# Designing a minibinder for a GNAT family N-acetyltransferase

How can a small helical protein cover a surface that mixes oily side chains with charges and exposed backbone? This site on a GNAT family N-acetyltransferase poses that problem: burying its nonpolar groups is favorable, but polar groups buried with them need partners to replace water.

Target sequence: MNYEIDLDPTDADINEIRQGLVEHNRPFLGAVRHDKVAFYVTEQGKKKAGITAEIIGDWLSIQFLWVDSSIRGTGIGSELLSRVESHAQEVGCHSVLLDTFSFQAKAFYEKHGYQCHMTLENYPSNHSKHYFTKRLV

Starting binder, 76 residues: MDMFDILEEMLRNVNPDVSRKFREMRSSGNITFNDIQDLIGDALDSPDESATPESKLPLILFLKWLMDNFFDDDDD

Predicted starting complex, target first:
């Protein structure tokens, strides 16, 4: 038996360990859907806004939402959020999970019916991390 | 300690009725990933009066960990 330190593991090596865990738990949890989805707003071949997310089981996990400052305040962020939520609902998701580091994003998600369950203050220093869910059905 | 024992306790600290539902489902022996997601969602959507941010923290972190790690990856 040999124990080895790796201070710069690759994504492939990390995923090998993760897959071992998935296989250990599969008899208890079954198969788990994993799909990816994104919506973009493009102007002259350049993305000016977008939302990216994953579908895991029956939940949508929102990764990123960004709107370029030149088009902020025009409702595009709300439209992108609505579109990804509608897609998730159409394919059988009942809930959304996200976390975000921005206090401004907290008000945005709350306006759209997301519930903030917890806020980590000063994580890291001078920032907050919020955890949100929303029921889609 | 069994993962399901831990989950049952976390659910009890947020919504005892959901925890009892999970316990009944455990006795049937057919619990899926989606079932666990449903139960956690129900508890977080309708927490008991005694639930606090501190009692919710373990449950939402468990949900996050579950969703980050226990999906099938068929991107071959």
């Amino acid at each position: 038996m040999n124990y080895e330190i790796d201070l710069d593991p690759t994504d492939a090596d990390i995923n090998e360990i993760r897959q071992g865990l998935v296989e250990h738990n599969r008899p208890f949890l079954g198969a788990v859907r994993h799909d990816k989805v994104a919506f973009y707003v493009t102007e002259q071949g350049k993305k000016k806004a977008g939302i990216t997310a994953e579908i895991i089981g029956d939940w949508l996990s929102i990764q990123f939402l960004w709107v370029d400052s030149s088009i902020r305040g025009t409702g595009i962020g709300s439209e992108l959020l609505s579109r990804v939520e509608s897609h998730a609902q159409e394919v059988g998701c009942h809930s959304v999970l996200l976390d975000t580091f921005s206090f401004q994003a907290k008000a945005f998600y709350e306006k759209h019916g997301y519930q903030c369950h917890m806020t980590l203050e000063n994580y890291p220093s001078n920032h907050s991390k919020h955890y949100f869910t929303k029921r889609l059905v | 300690m069994d993962m399901f024992d831990i989950l049952e306790e976390m659910l009890r600290n947020v919504n005892p009725d959901v925890s009892r539902k999970f316990r009944e489902m455990r006795s049937s022996g057919n619990i899926t990933f989606n079932d666990i997601q449903d139960l956690i969602g129900d508890a977080l959507d309708s927490p008991d009066e005694s639930a606090t941010p501190e009692s919710k923290l373990p449950l939402i972190l468990f949900l996050k960990w579950l969703m980050d790690n226990f999906f099938d990856d068929d991107d071959d």

Every structure and binding change described here is computed rather than measured. The starting binder meets the target through its third and fourth helices and an acidic tail. All mutations are in the binder, and each variant is built on and compared with the reference, the best design so far.

1. Can the Q37D/D73Y variant out-bind the reference? No, it is predicted to fall far short. Binder Gln37 hydrogen-bonds to the backbone of target Ile56 and Asp58 and rests on Trp59, while binder Asp73 pairs with target Arg18. The variant cannot be placed reliably, so its contacts are unknown. A shorter, charged aspartate may miss those backbone bonds, though losing the tail's salt bridge could also matter.

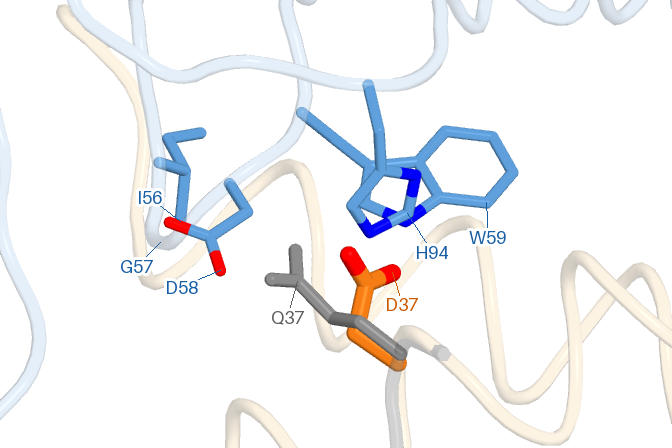
Q37D laid onto the earlier pose, with the old side chain gray, the new one orange, and target Ile56, Asp58 and Trp59 blue. Each close-up shows one of several predicted models, with close polar atoms joined by dashes; the discussion ignores those that don't recur across predictions.

2. Does D45L/F70A leave binding unchanged? Yes, predicted binding is about the same, and the reference stays. Binder Leu45 leans on target Arg135, which the aspartate only grazed. Binder Ala70 touches target Val32 in place of the ring's contacts with Leu21, Asn25 and Leu29. Binder Trp65 and Leu66 pick up target Leu21 and Leu29, which may compensate.

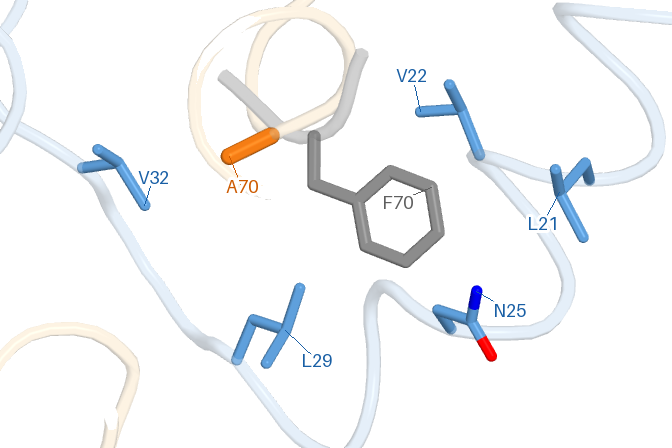
F70A beside target Leu21, Asn25, Leu29 and Val32.

3. What happens to binding in the F33V/D72A variant? It is predicted to drop sharply, and no dependable bound structure emerges. In the reference, binder Phe33 nestles among target Leu29, Val32, Ile56 and Gly57, and binder Asp72 forms a salt bridge with target Arg26. Valine may be too small for the ring's place, and alanine cannot make the bridge, so either could be responsible.

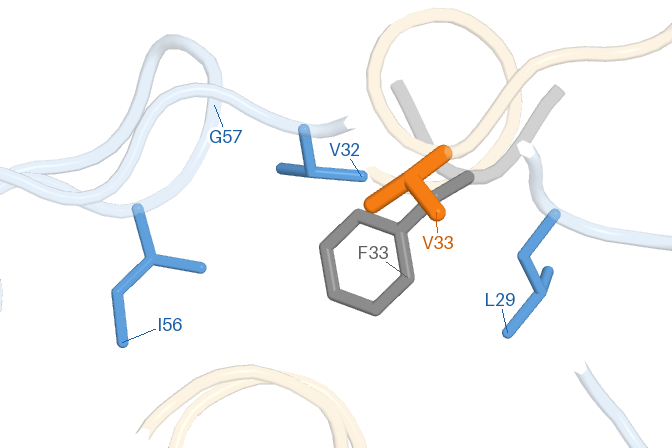
F33V among target Leu29, Val32, Ile56 and Gly57.

4. If Q37L/D42E were adopted, would it be worth keeping? No, predicted binding declines, and the binder's placement becomes uncertain. Leucine cannot supply binder Gln37's side-chain hydrogen bonds to the target backbone. Glutamate keeps the charge that binder Asp42 offers target Arg135, but has a longer reach. Q37L is the likelier cause on chemical grounds, although it is not tested alone.

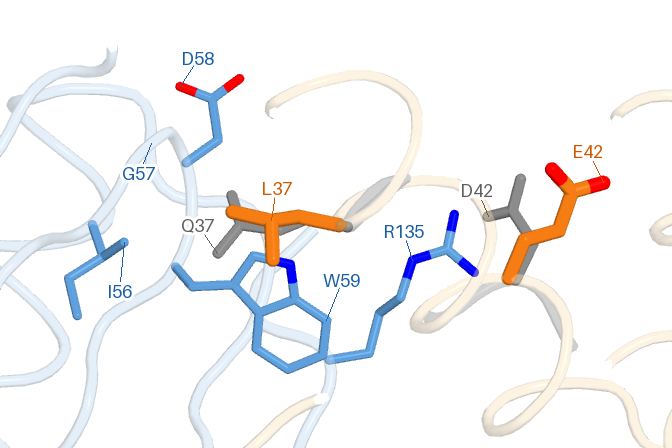
Q37L/D42E with target Ile56, Asp58, Trp59 and Arg135.

5. Can the T32W/L44Q variant bind more tightly than the reference? No, its computed binding is far weaker. Binder Thr32, in a loop, only brushes target Leu29, whereas binder Leu44 in the third helix lies against target His117. With no trustworthy structure for the variant, crowding by tryptophan and loss of nonpolar packing both remain possible.

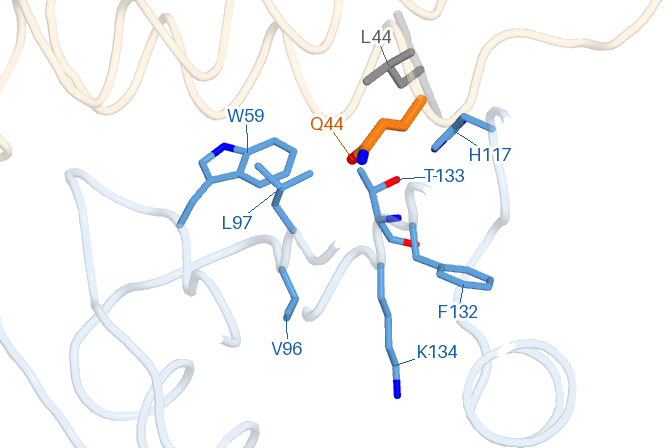
L44Q laid onto the earlier pose, near target Trp59, Leu97 and His117.

6. Does F33Y/L63M leave binding unchanged? No, predicted binding goes down, and the new contacts cannot be assigned. Binder Phe33 gains a hydroxyl in a largely nonpolar niche. In the fourth helix, binder Leu63, which sits on target Trp59 and Leu97, gives way to a more flexible chain. Both mutations look conservative, but either might upset a close fit.

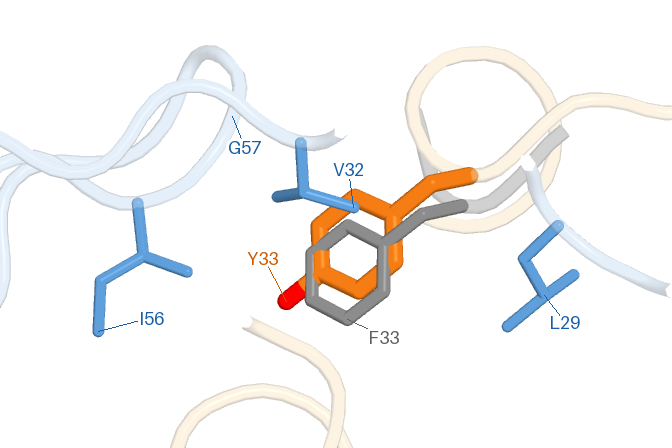
F33Y with target Leu29, Val32, Ile56 and Gly57.

7. What happens to binding in the K56M/F71V variant? It is expected to weaken. Binder Lys56 hardly reaches target His117, but binder Phe71, at the start of the tail, contacts target Arg18, Val32, His34 and Ile56. Valine branches close to the backbone and may sit awkwardly there, though the variant's structure is too uncertain to tell.

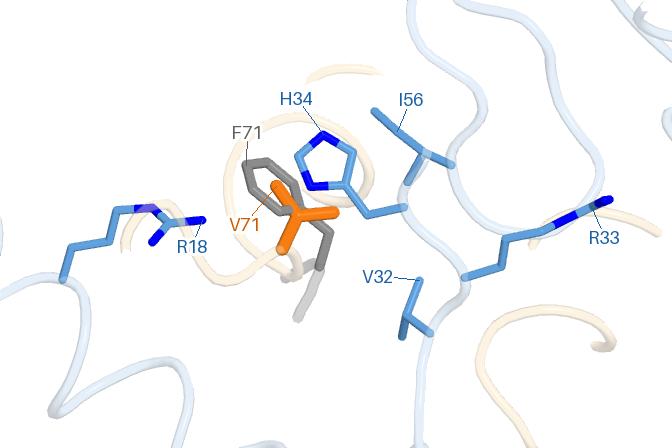
F71V near target Arg18, Val32, His34 and Ile56.

8. If D45A/D68R were adopted, would it be worth keeping? Yes, predicted binding improves, and this variant becomes the reference. Binder Ala45 stays at the fringe, near target Gln115 and Arg135. Binder Arg68 hydrogen-bonds through its backbone to target Arg18, which Asp68 scarcely touched. Binder Ile36 and Gly41 gain contacts with target Leu29 and Arg135, while binder Phe70 and Phe71 lose some packing. Making a very acidic binder less negative may help, but neither mutation can be credited alone.

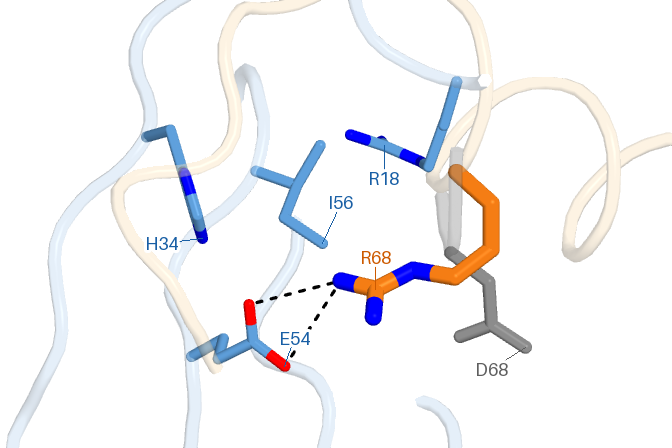
D68R with target Arg18, His34, Glu54 and Ile56.

9. Can the L57F/F71A variant out-bind this reference? Yes, it is predicted to, and both mutations carry forward. In the fourth helix, binder Phe57 keeps the leucine's contacts with target Met118 and Tyr131 and also reaches Leu120. Binder Ala71 gives up target Val32 and Ile56, keeps His34 and makes a backbone hydrogen bond to Arg18. The new ring plausibly covers its hydrophobic patch better, while alanine may let the tail settle.

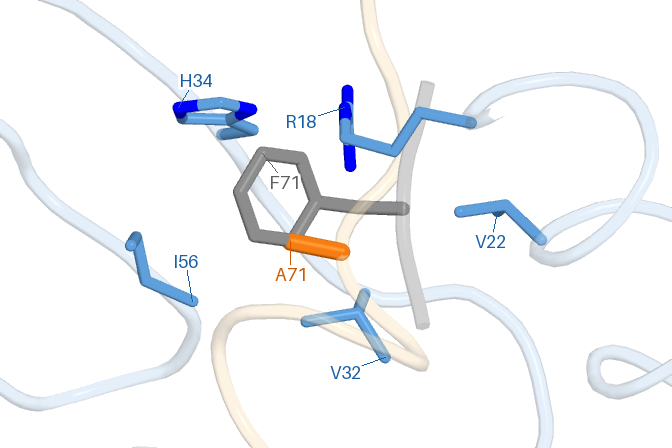
F71A beside target Arg18, Val32, His34 and Ile56.

10. Does L63F/F70Y leave binding where it was? No, modelled binding falls steeply. Binder Phe63 touches target Trp59 and Leu97 just as leucine did, and binder Tyr70 keeps target Leu29 but loses Asn25. Such small contact changes do not explain so large a drop. Excess bulk at position 63 or a poorly accommodated hydroxyl at 70 might.

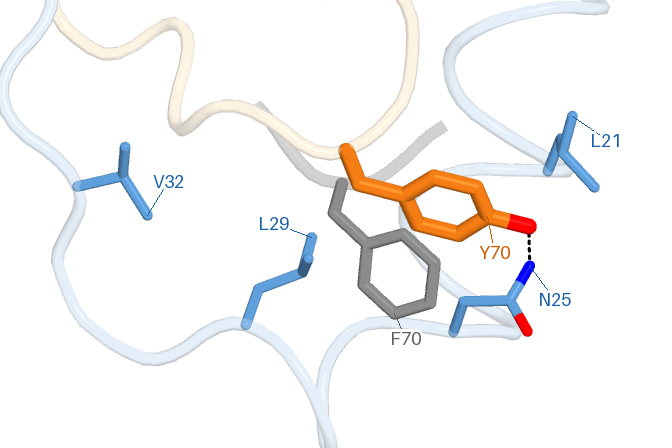
F70Y near target Leu21, Asn25, Leu29 and Val32.

11. What happens to binding in the K56R/D72A variant? It is predicted to stay put, so the reference stands. Binder Arg56 reproduces the lysine's hydrogen bond and packing with target His117. Binder Asp72 now bonds to target His34 through its own backbone, and alanine does the same. Contacts shuffle around target Met118, with no evident net effect.

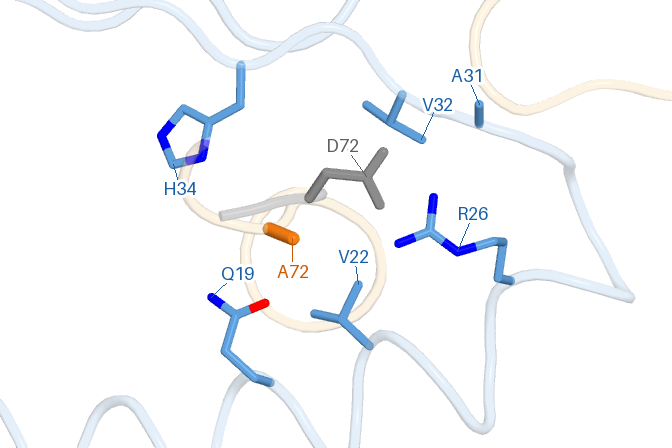
D72A with target Arg26, Val32 and His34.

12. Would N34R/K56R be worth keeping if adopted? No, computed binding declines. Binder Arg34 replaces the asparagine's hydrogen bond to target Asp58 with a salt bridge and packing, while binder Arg56 again holds target His117. Since K56R also appears in the preceding tie, suspicion falls on N34R. A salt bridge may not repay the cost of dehydrating and immobilizing a long side chain.

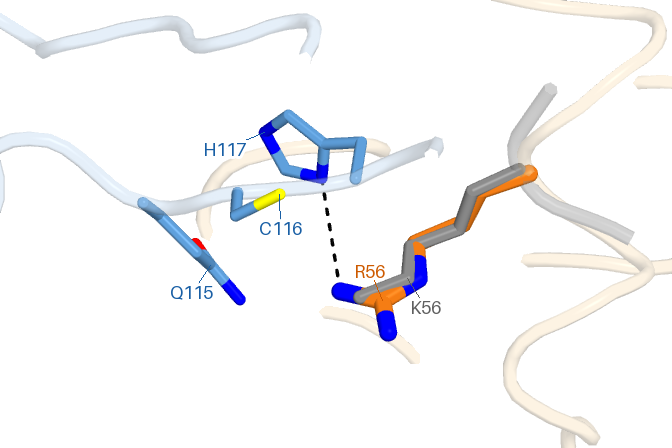
K56R beside target Gln115, Cys116 and His117.

13. Can the F33Y/D73S variant out-bind the reference? No, the prediction has it falling short. Binder Tyr33 retains its backbone bond to target Leu29 and its contact with Val32, but no longer packs against Leu29, Ile56 or Gly57. Binder Asn34 also loses its bond to target Asp58. Binder position 73 is peripheral with either residue, and F33Y has now appeared in two weaker variants, suggesting that the hydroxyl fits poorly.

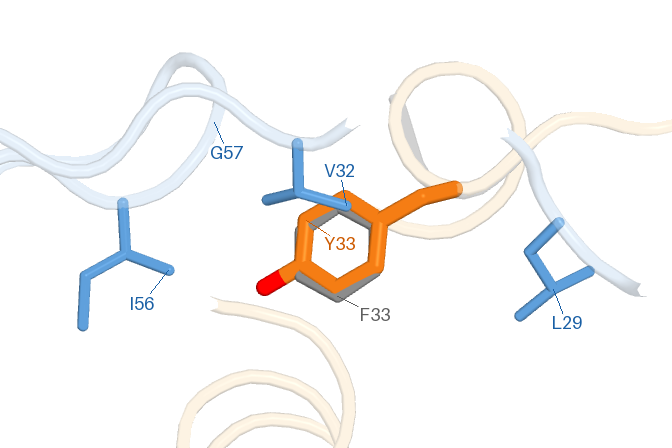
F33Y among target Leu29, Val32, Ile56 and Gly57.

14. Does M67Y/A71L leave binding unchanged? No, it is predicted to go down. Binder Tyr67, in the fourth helix, keeps the methionine's contact with target Ile56 but loses Trp59. Binder Leu71 adds a contact with target Ile56, yet binder Phe33, Asn34 and Leu63 all lose interactions. Two larger side chains converging on one spot may displace their neighbors.

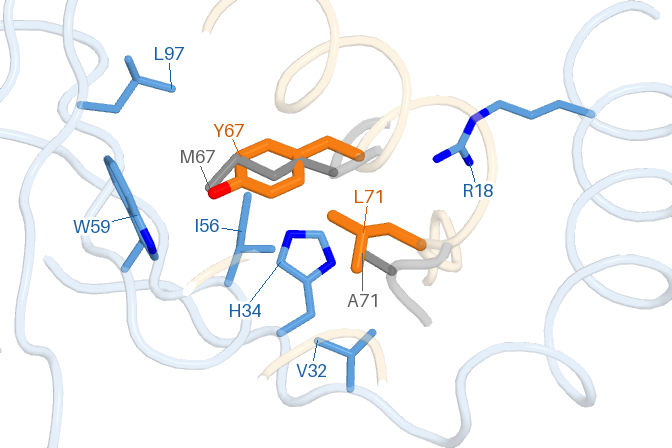
M67Y/A71L with target His34, Ile56, Trp59 and Leu97.

15. What happens to binding in the F57Q/A71L variant? The prediction is that it weakens. Binder Gln57 retains target Met118 but lets go of Leu120 and Tyr131, as might be expected when a polar chain replaces a ring. Binder Leu71 again reaches target Ile56, this time losing the backbone bond to Arg18. Either loss could account for the result.

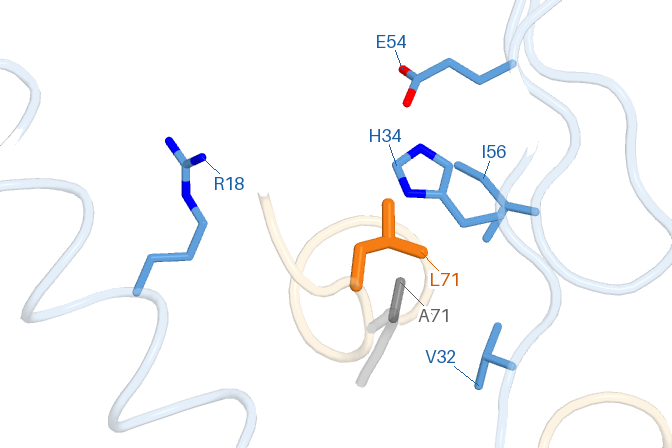
A71L near target Arg18, Val32, His34 and Ile56.

16. If L66R/F70R were adopted, would it be worth keeping? No, predicted binding declines severely, leaving no reliable arrangement to inspect. In the reference, binder Leu66 skims target Leu29, and binder Phe70 lies against target Asn25 and Leu29. Two arginines would bring charge to this partly oily surface and could repel each other across one helical turn.

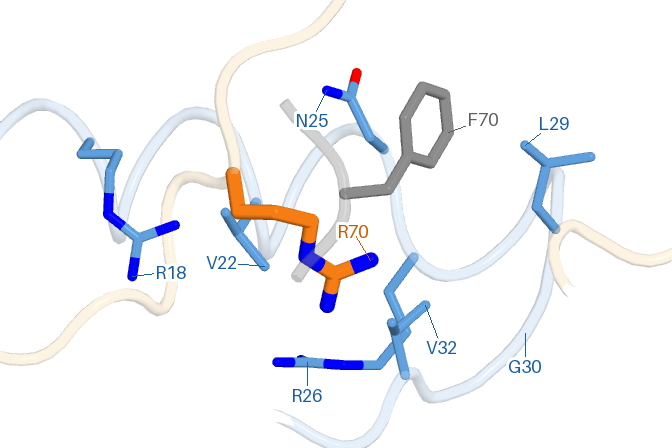
F70R laid onto the earlier pose, near target Asn25, Arg26 and Leu29.

17. Can the A45M/D75P variant bind better than the reference? No, its modelled binding is weaker. Binder Ala45 by now rests on target Arg135, and methionine extends that contact to Trp59, Thr133 and Lys134. However, binder Gln37 loses its backbone bond to target Trp59, and binder Leu44 leaves target His117. Methionine may be wedging the third helix away. Binder position 75 has no lasting contact either way, though proline could reshape the tail.

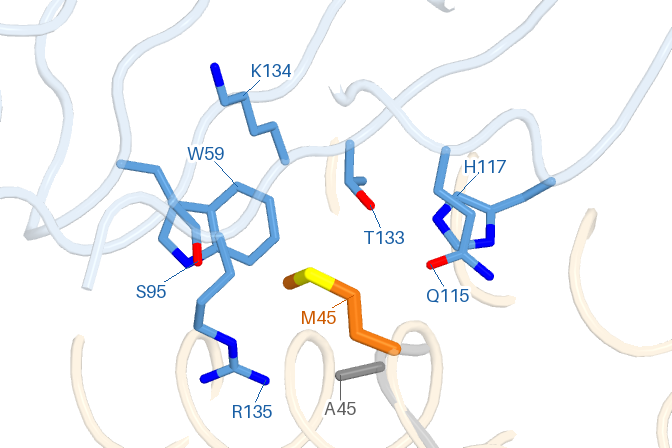
A45M with the old binder laid onto the new pose, near target Trp59, His117, Thr133 and Arg135.

18. Does N34Y/D72S leave binding unchanged? No, predicted binding goes up, and both mutations are kept. Where binder Asn34 hydrogen-bonded to target Asp58, Tyr34 lies across target Val32, Gly57 and Asp58 and bonds to the backbone of Arg33. Binder Ser72 preserves the backbone bond to target His34. Tyrosine's pairing of a broad ring with a polar tip is the likelier explanation, although removing a negative charge may contribute.

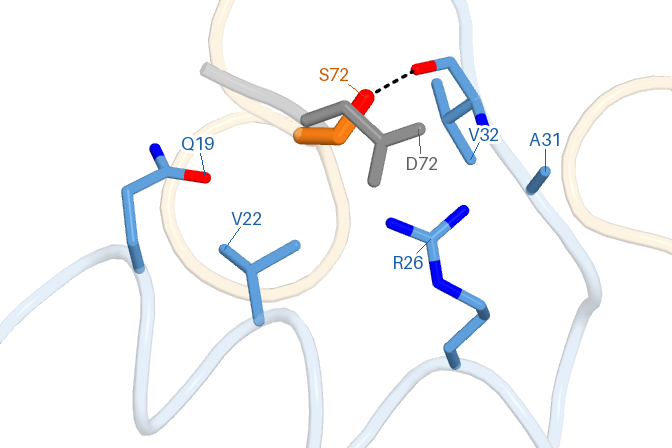
D72S beside target Gln19, Val22, Arg26 and Val32.

This last variant is the best design overall. It carries N34Y/D45A/L57F/D68R/F71A/D72S and is predicted to bind far better than the start, with a confidently modelled interface.

Final sequence: MDMFDILEEMLRNVNPDVSRKFREMRSSGNITFYDIQDLIGDALASPDESATPESKFPLILFLKWLMRNFASDDDD

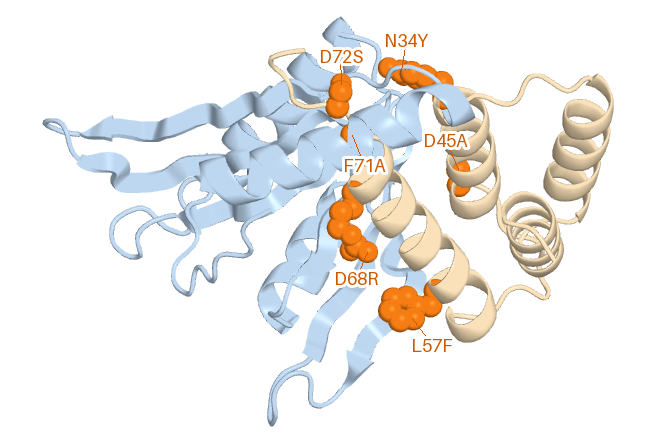
The final complex, with the target pale blue, the binder pale orange and side chains that differ from the start as orange spheres.

What, then, does this target want? Because the mutations come in pairs, preferences at single positions are inferences. On the binder's third helix, the predictions favor Phe33 against target Val32, Ile56 and Gly57, with Tyr34 and Gln37 combining packing with hydrogen bonds to the target backbone. Binder Asp42 and a small Ala45 meet target Arg135, and binder Leu44 covers target His117.

On the fourth helix, they favor an aromatic Phe57 over target Met118, Leu120 and Tyr131, with moderately sized nonpolar residues at binder Leu63 and Met67. Binder Ile60 packs against target His117 and Tyr131, and binder Lys64 pairs with target Asp99, though neither is varied. Toward the binder's tail, the favored combination is Arg68, a nonpolar residue at 70 and a small Ala71. Position 72 ends up bonding through its backbone and seems to need no charge.

The predictions argue against valine or tyrosine at binder position 33, aspartate or leucine at 37, arginine at 34, polar or charged groups at 70, and added bulk at 45, 63, 67 or 71. A larger side chain can win contacts while its neighbors lose theirs, so judge each mutation by the whole interface.